# Mutating a minibinder against a Hirschia DUF952 protein

The starting design is an 82-residue minibinder that meets its target, a DUF952 domain-containing protein from Hirschia, with three helices. All structures and binding outcomes here are computed, not measured.

Target: MIVGQNVIMENRLLFKILDATAWQAAIAGELVQAPVDIADGYVHFSTAFQVQETLDKWFQGEEEAVLIAFDANAFGDQLKWEVSRGNDKFPHVYGEVRANQAIKVWYMDIGPSGAPQAPDDALKFELPE

Starting binder: QEEEEESEVVRALKELLRLYRLVRRAAKALFYRMILEAKKNGDEEAFAQIYALYKKFNNRGFYIKLRQRLKELERKEEERRQ

In silico complex, binder last:
Amino acid sequence: MIVGQNVIMENRLLFKILDATAWQAAIAGELVQAPVDIADGYVHFSTAFQVQETLDKWFQGEEEAVLIAFDANAFGDQLKWEVSRGNDKFPHVYGEVRANQAIKVWYMDIGPSGAPQAPDDALKFELPE
Amino acid sequence: QEEEEESEVVRALKELLRLYRLVRRAAKALFYRMILEAKKNGDEEAFAQIYALYKKFNNRGFYIKLRQRLKELERKEEERRQ
């Protein structure tokens, strides 16, 4: 049967950026969401290529930022790729996201730009086959 | 005994930043719970008011300026010691 292997491998991983407060709430049973996600009505994600630009632009000075990997396949039709700034499409999930769907978590330190720095192993992370 | 040490101003700024982080962490937790409750209750007016206050509170511009000033003072004090 036709398997979308190339599609599955591309953008298979989605990354959520949260501060520690929001992540602790998710671990305690709330949804995975930032205040902006609650306001917008969908969860904002980034691809590995989009993570650092998002951190640099919106997370300057945030010393307790958390980067969380999710499997895009878990979201099905709720995952939409929508144009935002710069003509790039960003992954948005119109549905509930829960901490038990997280694959891996990284706690980030402030890097040279003054924003949190995504660790190299997070940006190179691949789902086990 | 006349050797320069880390100035009292630098020490005070470090303590101020430490206290600032603690207060911000507690306040962010409270704002997050208030935002969630307003949304769950369907109280659109309360949500809008609380979210607007949260956005103002979560602005890190002042904190970033304080950290930059501390780094400048530390650099100047290090240069004076040499």

Binder helices 1 and 2 lay Y32, I35, F47, Y51 and Y54 across a largely nonpolar patch that includes target A22, A25, P35, I38 and A39. Basic side chains on helices 1 and 3 pair with target D19, E30 and the acidic loop E62–E64. Each step mutates the parent, the best design so far, and is judged against it.

## Step 1: K40R + I64K

Binder K40 forms a salt bridge with target E30, and binder I64 rests against target Q60 and G61. Predicted affinity decreases. R40 keeps the bridge, but K64 reaches only target Q60, and binder Y63 lets go of target E63. A looser hold on this loop may be the cost.

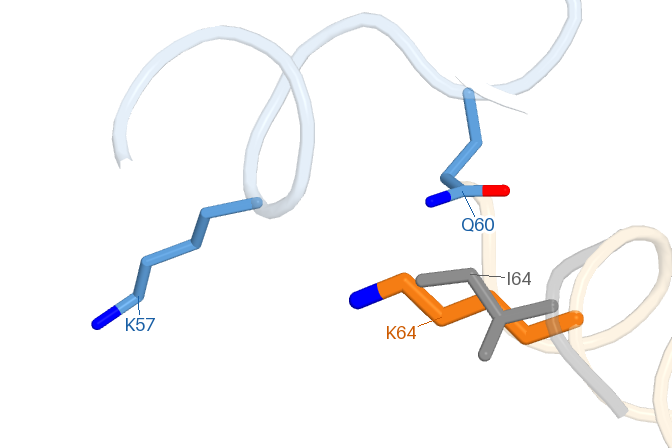
I64K near target K57 and Q60, with the old binder overlaid on the new pose (old side chain gray, new orange, target residues blue). The close-ups each come from a single predicted structure, whose polar contacts are dashed; the text goes by what most predictions agree on, which may be fewer bonds.

## Step 2: K28E + Y54K

Binder K28 pairs with target D19 and E62, while binder Y54 lies on target P35. Predicted binding is greatly reduced. E28 puts a negative charge beside target D19, and K54 still touches the proline, but without a ring. Repulsion, poorer packing or both could be responsible.

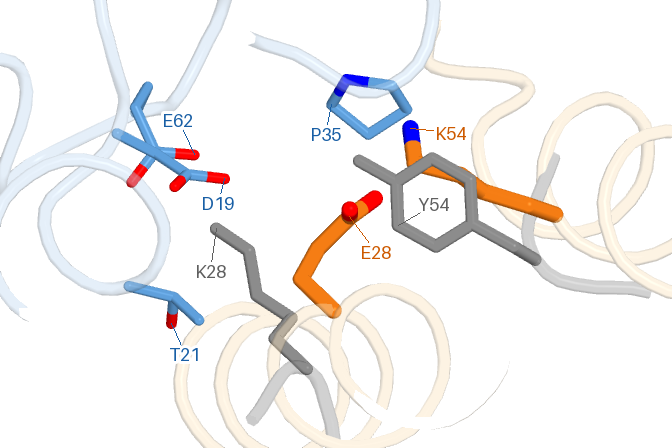
K28E and Y54K with target D19, T21, P35 and E62.

## Step 3: K39A + F47M

Binder K39 and F47 both contact target I38, and F47 also covers target A39. The modelled interface deteriorates. Binder A39 only grazes the isoleucine and M47 retains just the alanine, so the likely problem is that target I38 loses cover from two sides.

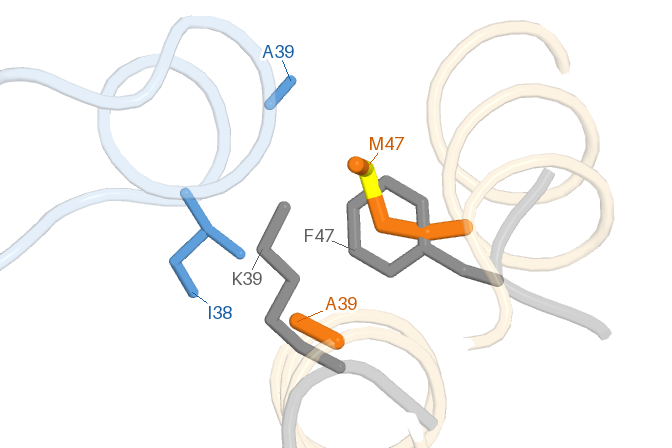
F47M and K39A beside target I38 and A39.

## Step 4: Y54S + R67Y

Binder Y54 sits on target P35, and binder R67 bridges to target E63. The pair is predicted to be deleterious. S54 has no stable contact, while Y67 trades the bridge for packing on target I110 and G114, apparently too little compensation.

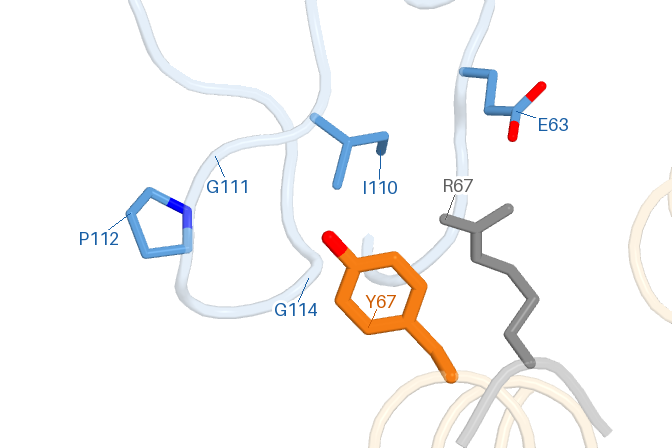
R67Y among target E63, I110, G111, P112 and G114.

## Step 5: R25K + A29P

Binder R25 pairs with target E64, and binder A29 just brushes target T21. Predicted affinity increases. K25 keeps the salt bridge and also packs against the glutamate, while P29 settles on target T21. Either closer fit could explain the gain, even though proline usually strains a helix. Both mutations enter the parent.

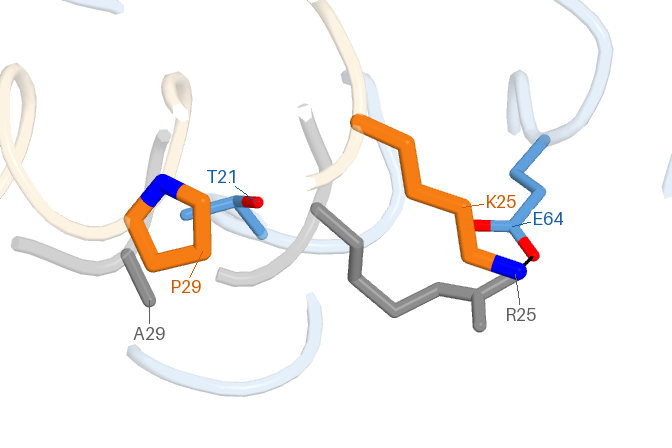
R25K and A29P with target T21 and E64.

## Step 6: Y32F + F47M + R67M

Binder Y32 spans target T21, A22, A25 and P35 and hydrogen-bonds to the backbone of target Q33. Binder F47 covers target I38 and A39, and binder R67 now leans on target G114. This variant is expected to be a much weaker binder. F32 keeps the packing without the hydrogen bond, M47 misses target I38, and M67 finds no lasting partner. These losses may add up.

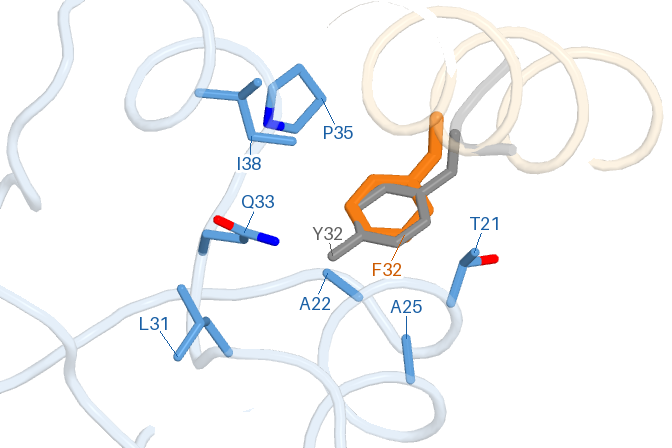
Y32F amid target T21, A22, A25, L31, Q33, P35 and I38.

## Step 7: Y32G + Y63F

Binder Y32 lies between two target helices, and binder Y63 contacts target Q60 and G61. The modelled interface deteriorates severely, leaving no reliable placement of the binder. Glycine removes a broadly packed ring and destabilizes helices, making it a likelier cause than the hydroxyl lost at position 63.

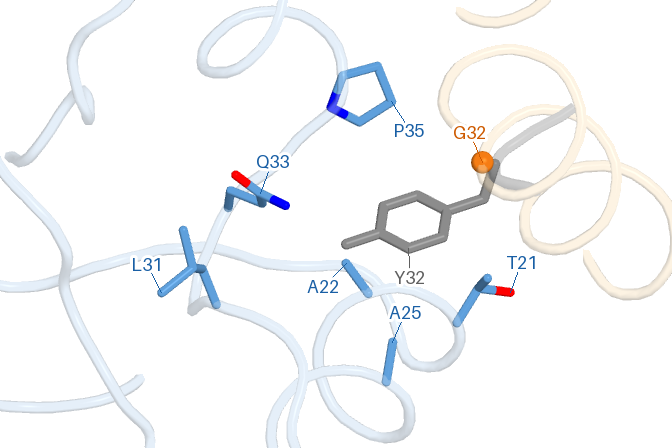
Y32G overlaid on the parent's pose, with target T21, A22, A25, L31, Q33 and P35.

## Step 8: I35Y + I64Y

Binder I35 fits against target P35 and I38, and binder I64 against target Q60. Predicted binding is sharply reduced. The docking becomes uncertain, so new contacts cannot be read. Tyrosine may be too bulky for one or both sites.

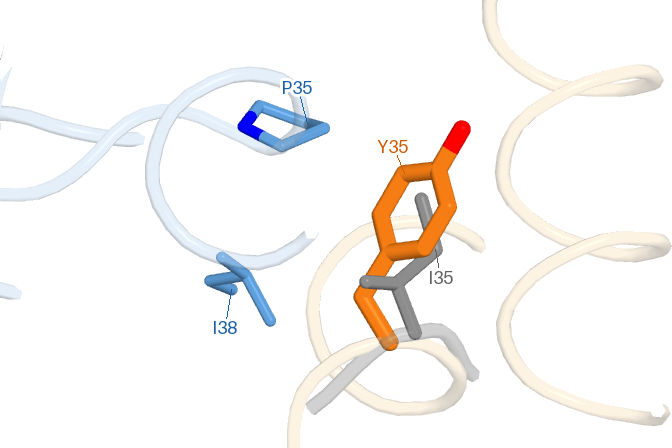
I35Y beside target P35 and I38.

## Step 9: R24K + Y32F + R67K

Binder R24 pairs with target E62, binder Y32 bonds to the target Q33 backbone, and binder R67 touches target G114. Although conservative, the set is predicted to be deleterious. K24 holds its bridge, but F32 lacks the hydroxyl and K67 hardly reaches the glycine. Both designs with Y32F have fallen back, though each also changes position 67.

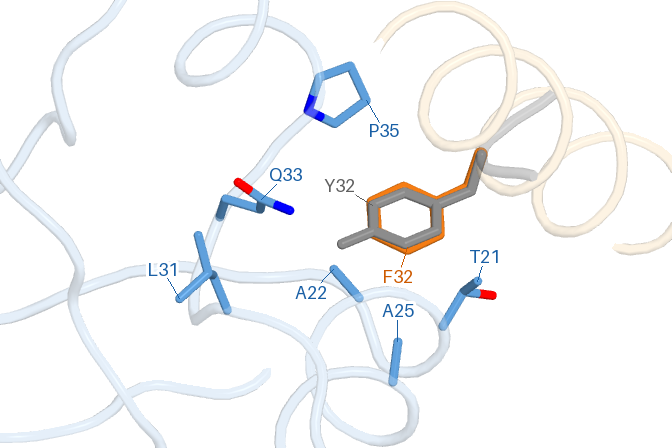
Y32F with target T21, A22, A25, L31, Q33 and P35.

## Step 10: P29L + I35S

Binder P29 rests on target T21, and binder I35 on target P35 and I38. Predicted affinity decreases steeply, and no dependable complex emerges. A small polar serine probably leaves the nonpolar patch underfilled, though the larger leucine could also interfere.

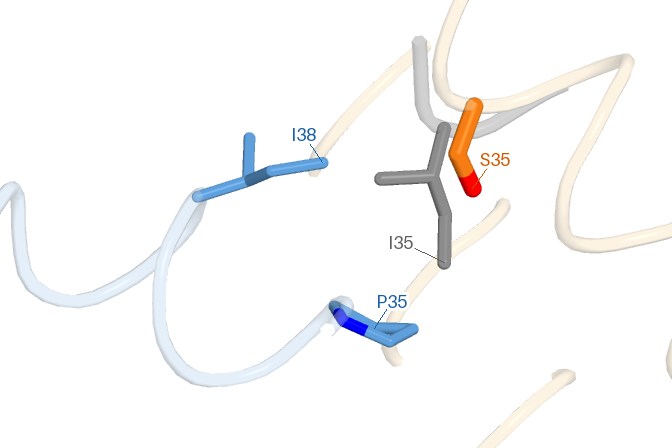
I35S beside target P35 and I38.

## Step 11: K25R + F47Y + Y54Q

Binder K25 pairs with target E64, binder F47 covers target I38 and A39, and binder Y54 covers target P35. A much weaker binder is expected, and its position is unresolved. Arginine at 25 docked well in the starting design, so suspicion falls on the added polarity at 47 and 54.

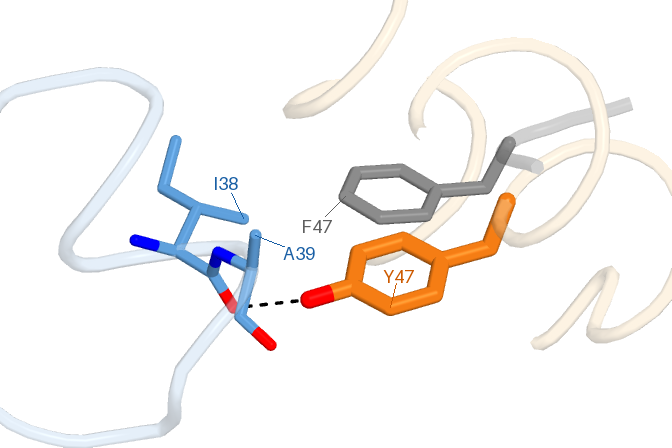
F47Y next to target I38 and A39.

## Step 12: Y51F + Y54M + R60Y

Binder Y51 contacts target P35, V36 and A39, with binder Y54 sharing the proline. Binder R60 packs along target F59 and Q60, bonds to the latter's backbone and pairs with target E62. Predicted binding is strongly reduced. F51 and M54 keep their partners, but Y60 loses the backbone bond and swaps the salt bridge for a hydrogen bond. Binder Y32 and I35 also slip off target P35, suggesting a wider disturbance.

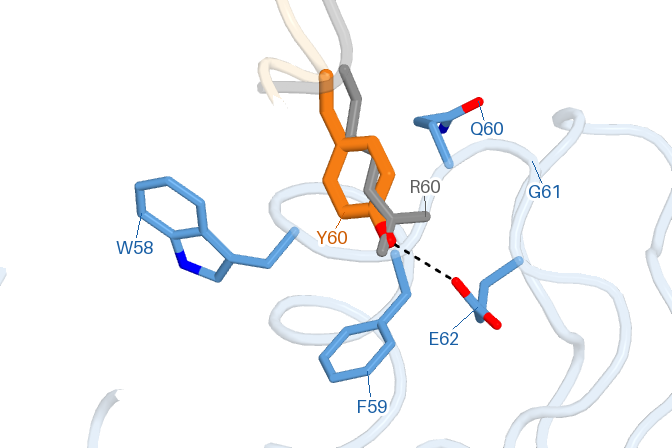
R60Y against target W58, F59, Q60, G61 and E62.

## Step 13: K39I + Y54F + R60T

Binder K39 touches target I38, binder Y54 touches target P35, and binder R60 grips the target loop from F59 to E62. The modelled interface deteriorates markedly. I39 and F54 preserve their contacts. The short, uncharged T60 bonds to the target K57 backbone but gives up target E62, and binder K40 loses target E30. Two missing salt bridges may account for much of the drop.

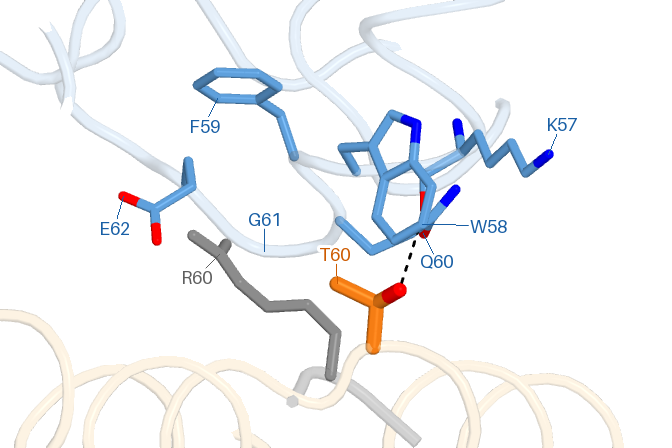
R60T along target K57 through E62.

## Step 14: R21L + K28E

Binder R21 pairs with target E63, and binder K28 with target D19 and E62. Predicted binding is essentially unchanged. L21 packs on target G61, while E28 faces two like charges. The contacts do not explain this tolerance, which cautions against blaming step 2 on K28E alone. The parent is kept.

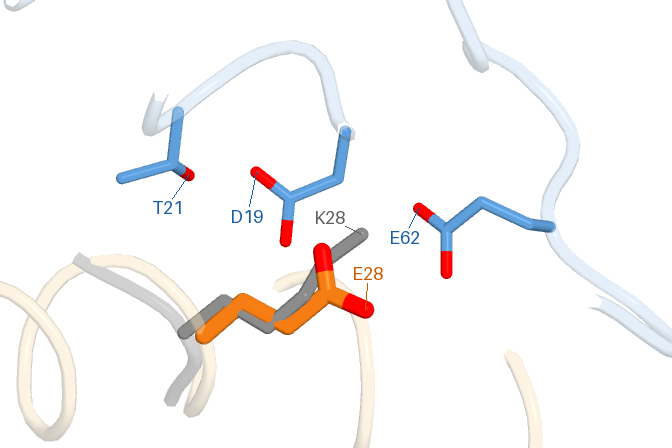
K28E near target D19, T21 and E62.

## Step 15: K28S + I64K + R67N

Binder K28 bridges to target D19 and E62, binder I64 lies on target Q60, and binder R67 on target G114. The modelled interface improves. S28 hydrogen-bonds to target D19 and T21, K64 stays on target Q60, and N67 bonds to the backbone of target P112 and S113.

These short polar side chains plausibly outweigh the lost salt bridges and the loss of binder Y32's hydrogen bond. No mutation can be credited alone, and I64K also featured in the setback at step 1. All three are carried forward.

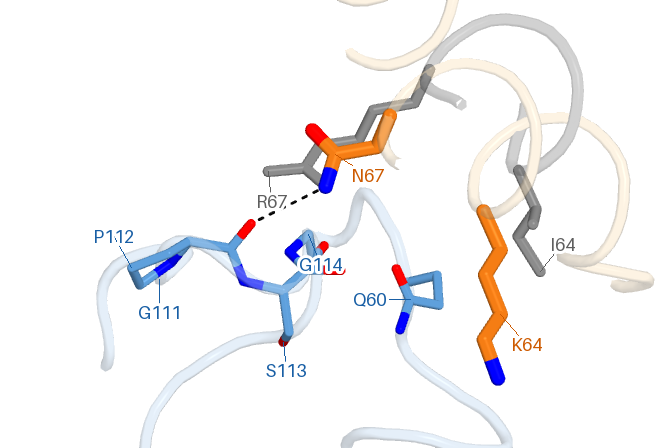
R67N and I64K with target Q60, G111, P112, S113 and G114.

## Step 16: I35L + K40R

Binder I35 contacts target P35 and I38, and binder K40 pairs with target E30. The combination is predicted to be neutral. L35 touches only the proline, and R40 maintains the bridge. Similar size and chemistry probably suffice here, and the parent stands.

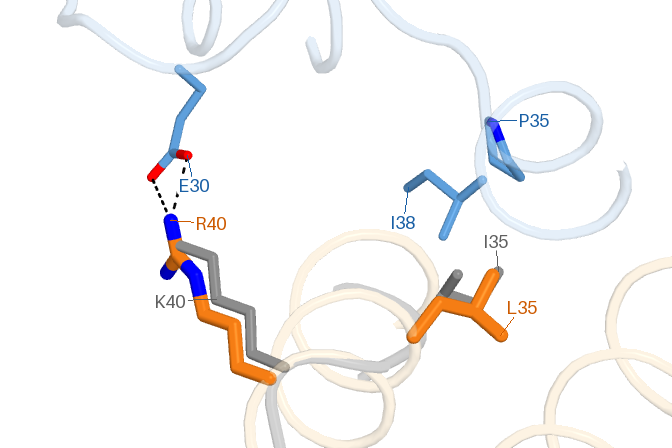
I35L and K40R with target E30, P35 and I38.

## Step 17: E6D + K40R + Y51F

Binder E6 lies in a loop without stable target contact, binder K40 pairs with target E30, and binder Y51 covers target P35, V36 and A39. Predicted affinity stays about level. All those contacts persist, suggesting that position 51 works through its ring rather than its hydroxyl. Nothing is adopted.

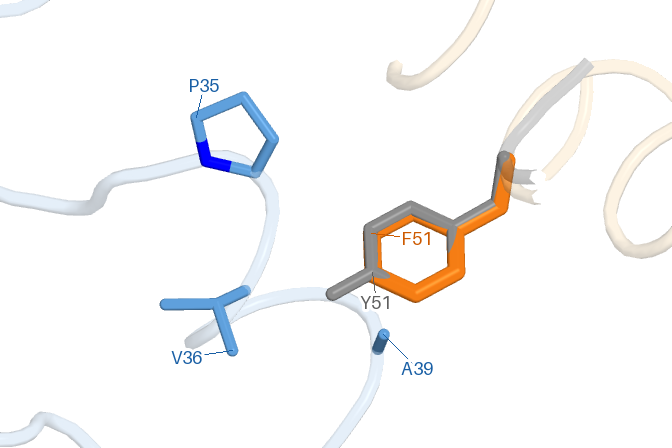
Y51F over target P35, V36 and A39.

## Step 18: R24E + Y32R + F47Y

Binder R24 pairs with target E62, binder Y32 covers target T21, A22 and A25, and binder F47 covers target I38 and A39. The trio is predicted to be highly deleterious, with no trustworthy binding mode. Reversing a charge beside the acidic loop and adding polarity at two packing sites could each contribute.

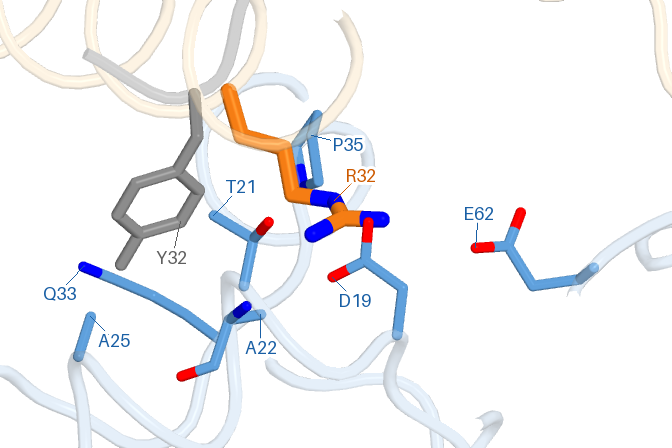
Y32R overlaid on the parent's pose, with target D19, T21, A22, A25, Q33, P35 and E62.

## Step 19: S28H + F47Y + N67M

Binder S28 hydrogen-bonds to target D19 and T21, and binder N67 to the target P112–S113 backbone. Binder F47 rests on target I38 and A39. Predicted affinity decreases substantially. H28 bonds only to target D19, M67 merely packs on target G114, and Y47 trades packing on target A39 for a backbone hydrogen bond. Losing the polar anchors at 28 and 67 probably contributes, though every design with F47Y has fared badly.

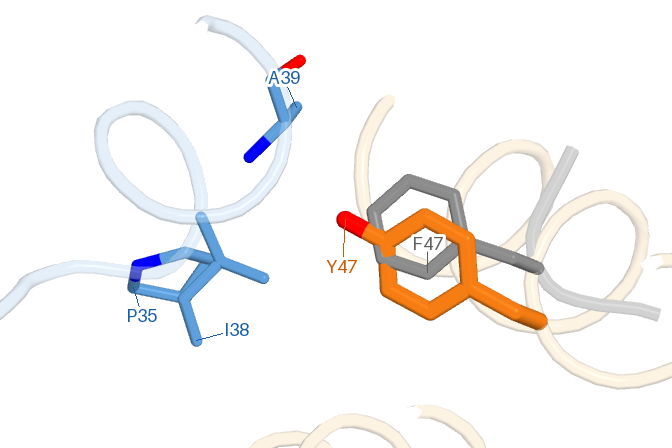
F47Y with target P35, I38 and A39.

## What this target wants

The best design comes from step 15 and carries R25K + K28S + A29P + I64K + R67N. Its modelled complex is confident, and its predicted binding is greatly improved over the start.

Final binder: QEEEEESEVVRALKELLRLYRLVRKAASPLFYRMILEAKKNGDEEAFAQIYALYKKFNNRGFYKKLNQRLKELERKEEERRQ

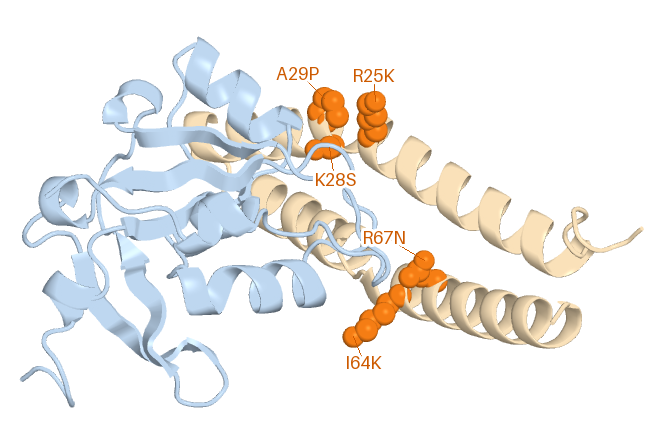
The final complex, with the target pale blue, the binder pale orange and the mutated side chains as orange spheres.

Because mutations came in groups, the preferences at single positions are inferences. The predictions favor a well-covered nonpolar patch: binder Y32 over target T21, A22 and A25, and binder F47, Y54 and an aromatic at 51 around target P35, I38 and A39. Binder position 35 suits isoleucine or leucine.

Around that patch, they favor positive charges at binder 24 and 60 for target E62, at 25 for target E64, and at 40 for target E30, where lysine and arginine both serve. Short hydrogen-bonding side chains appear to suit binder 28, facing target D19 and T21, and 67, facing the target P112–S113 backbone.

The predictions argue against replacing binder Y32, F47, Y54 or R60, since every variant that does so falls back. They also disfavor a bulky aromatic or a small polar residue at 35, and methionine at 67.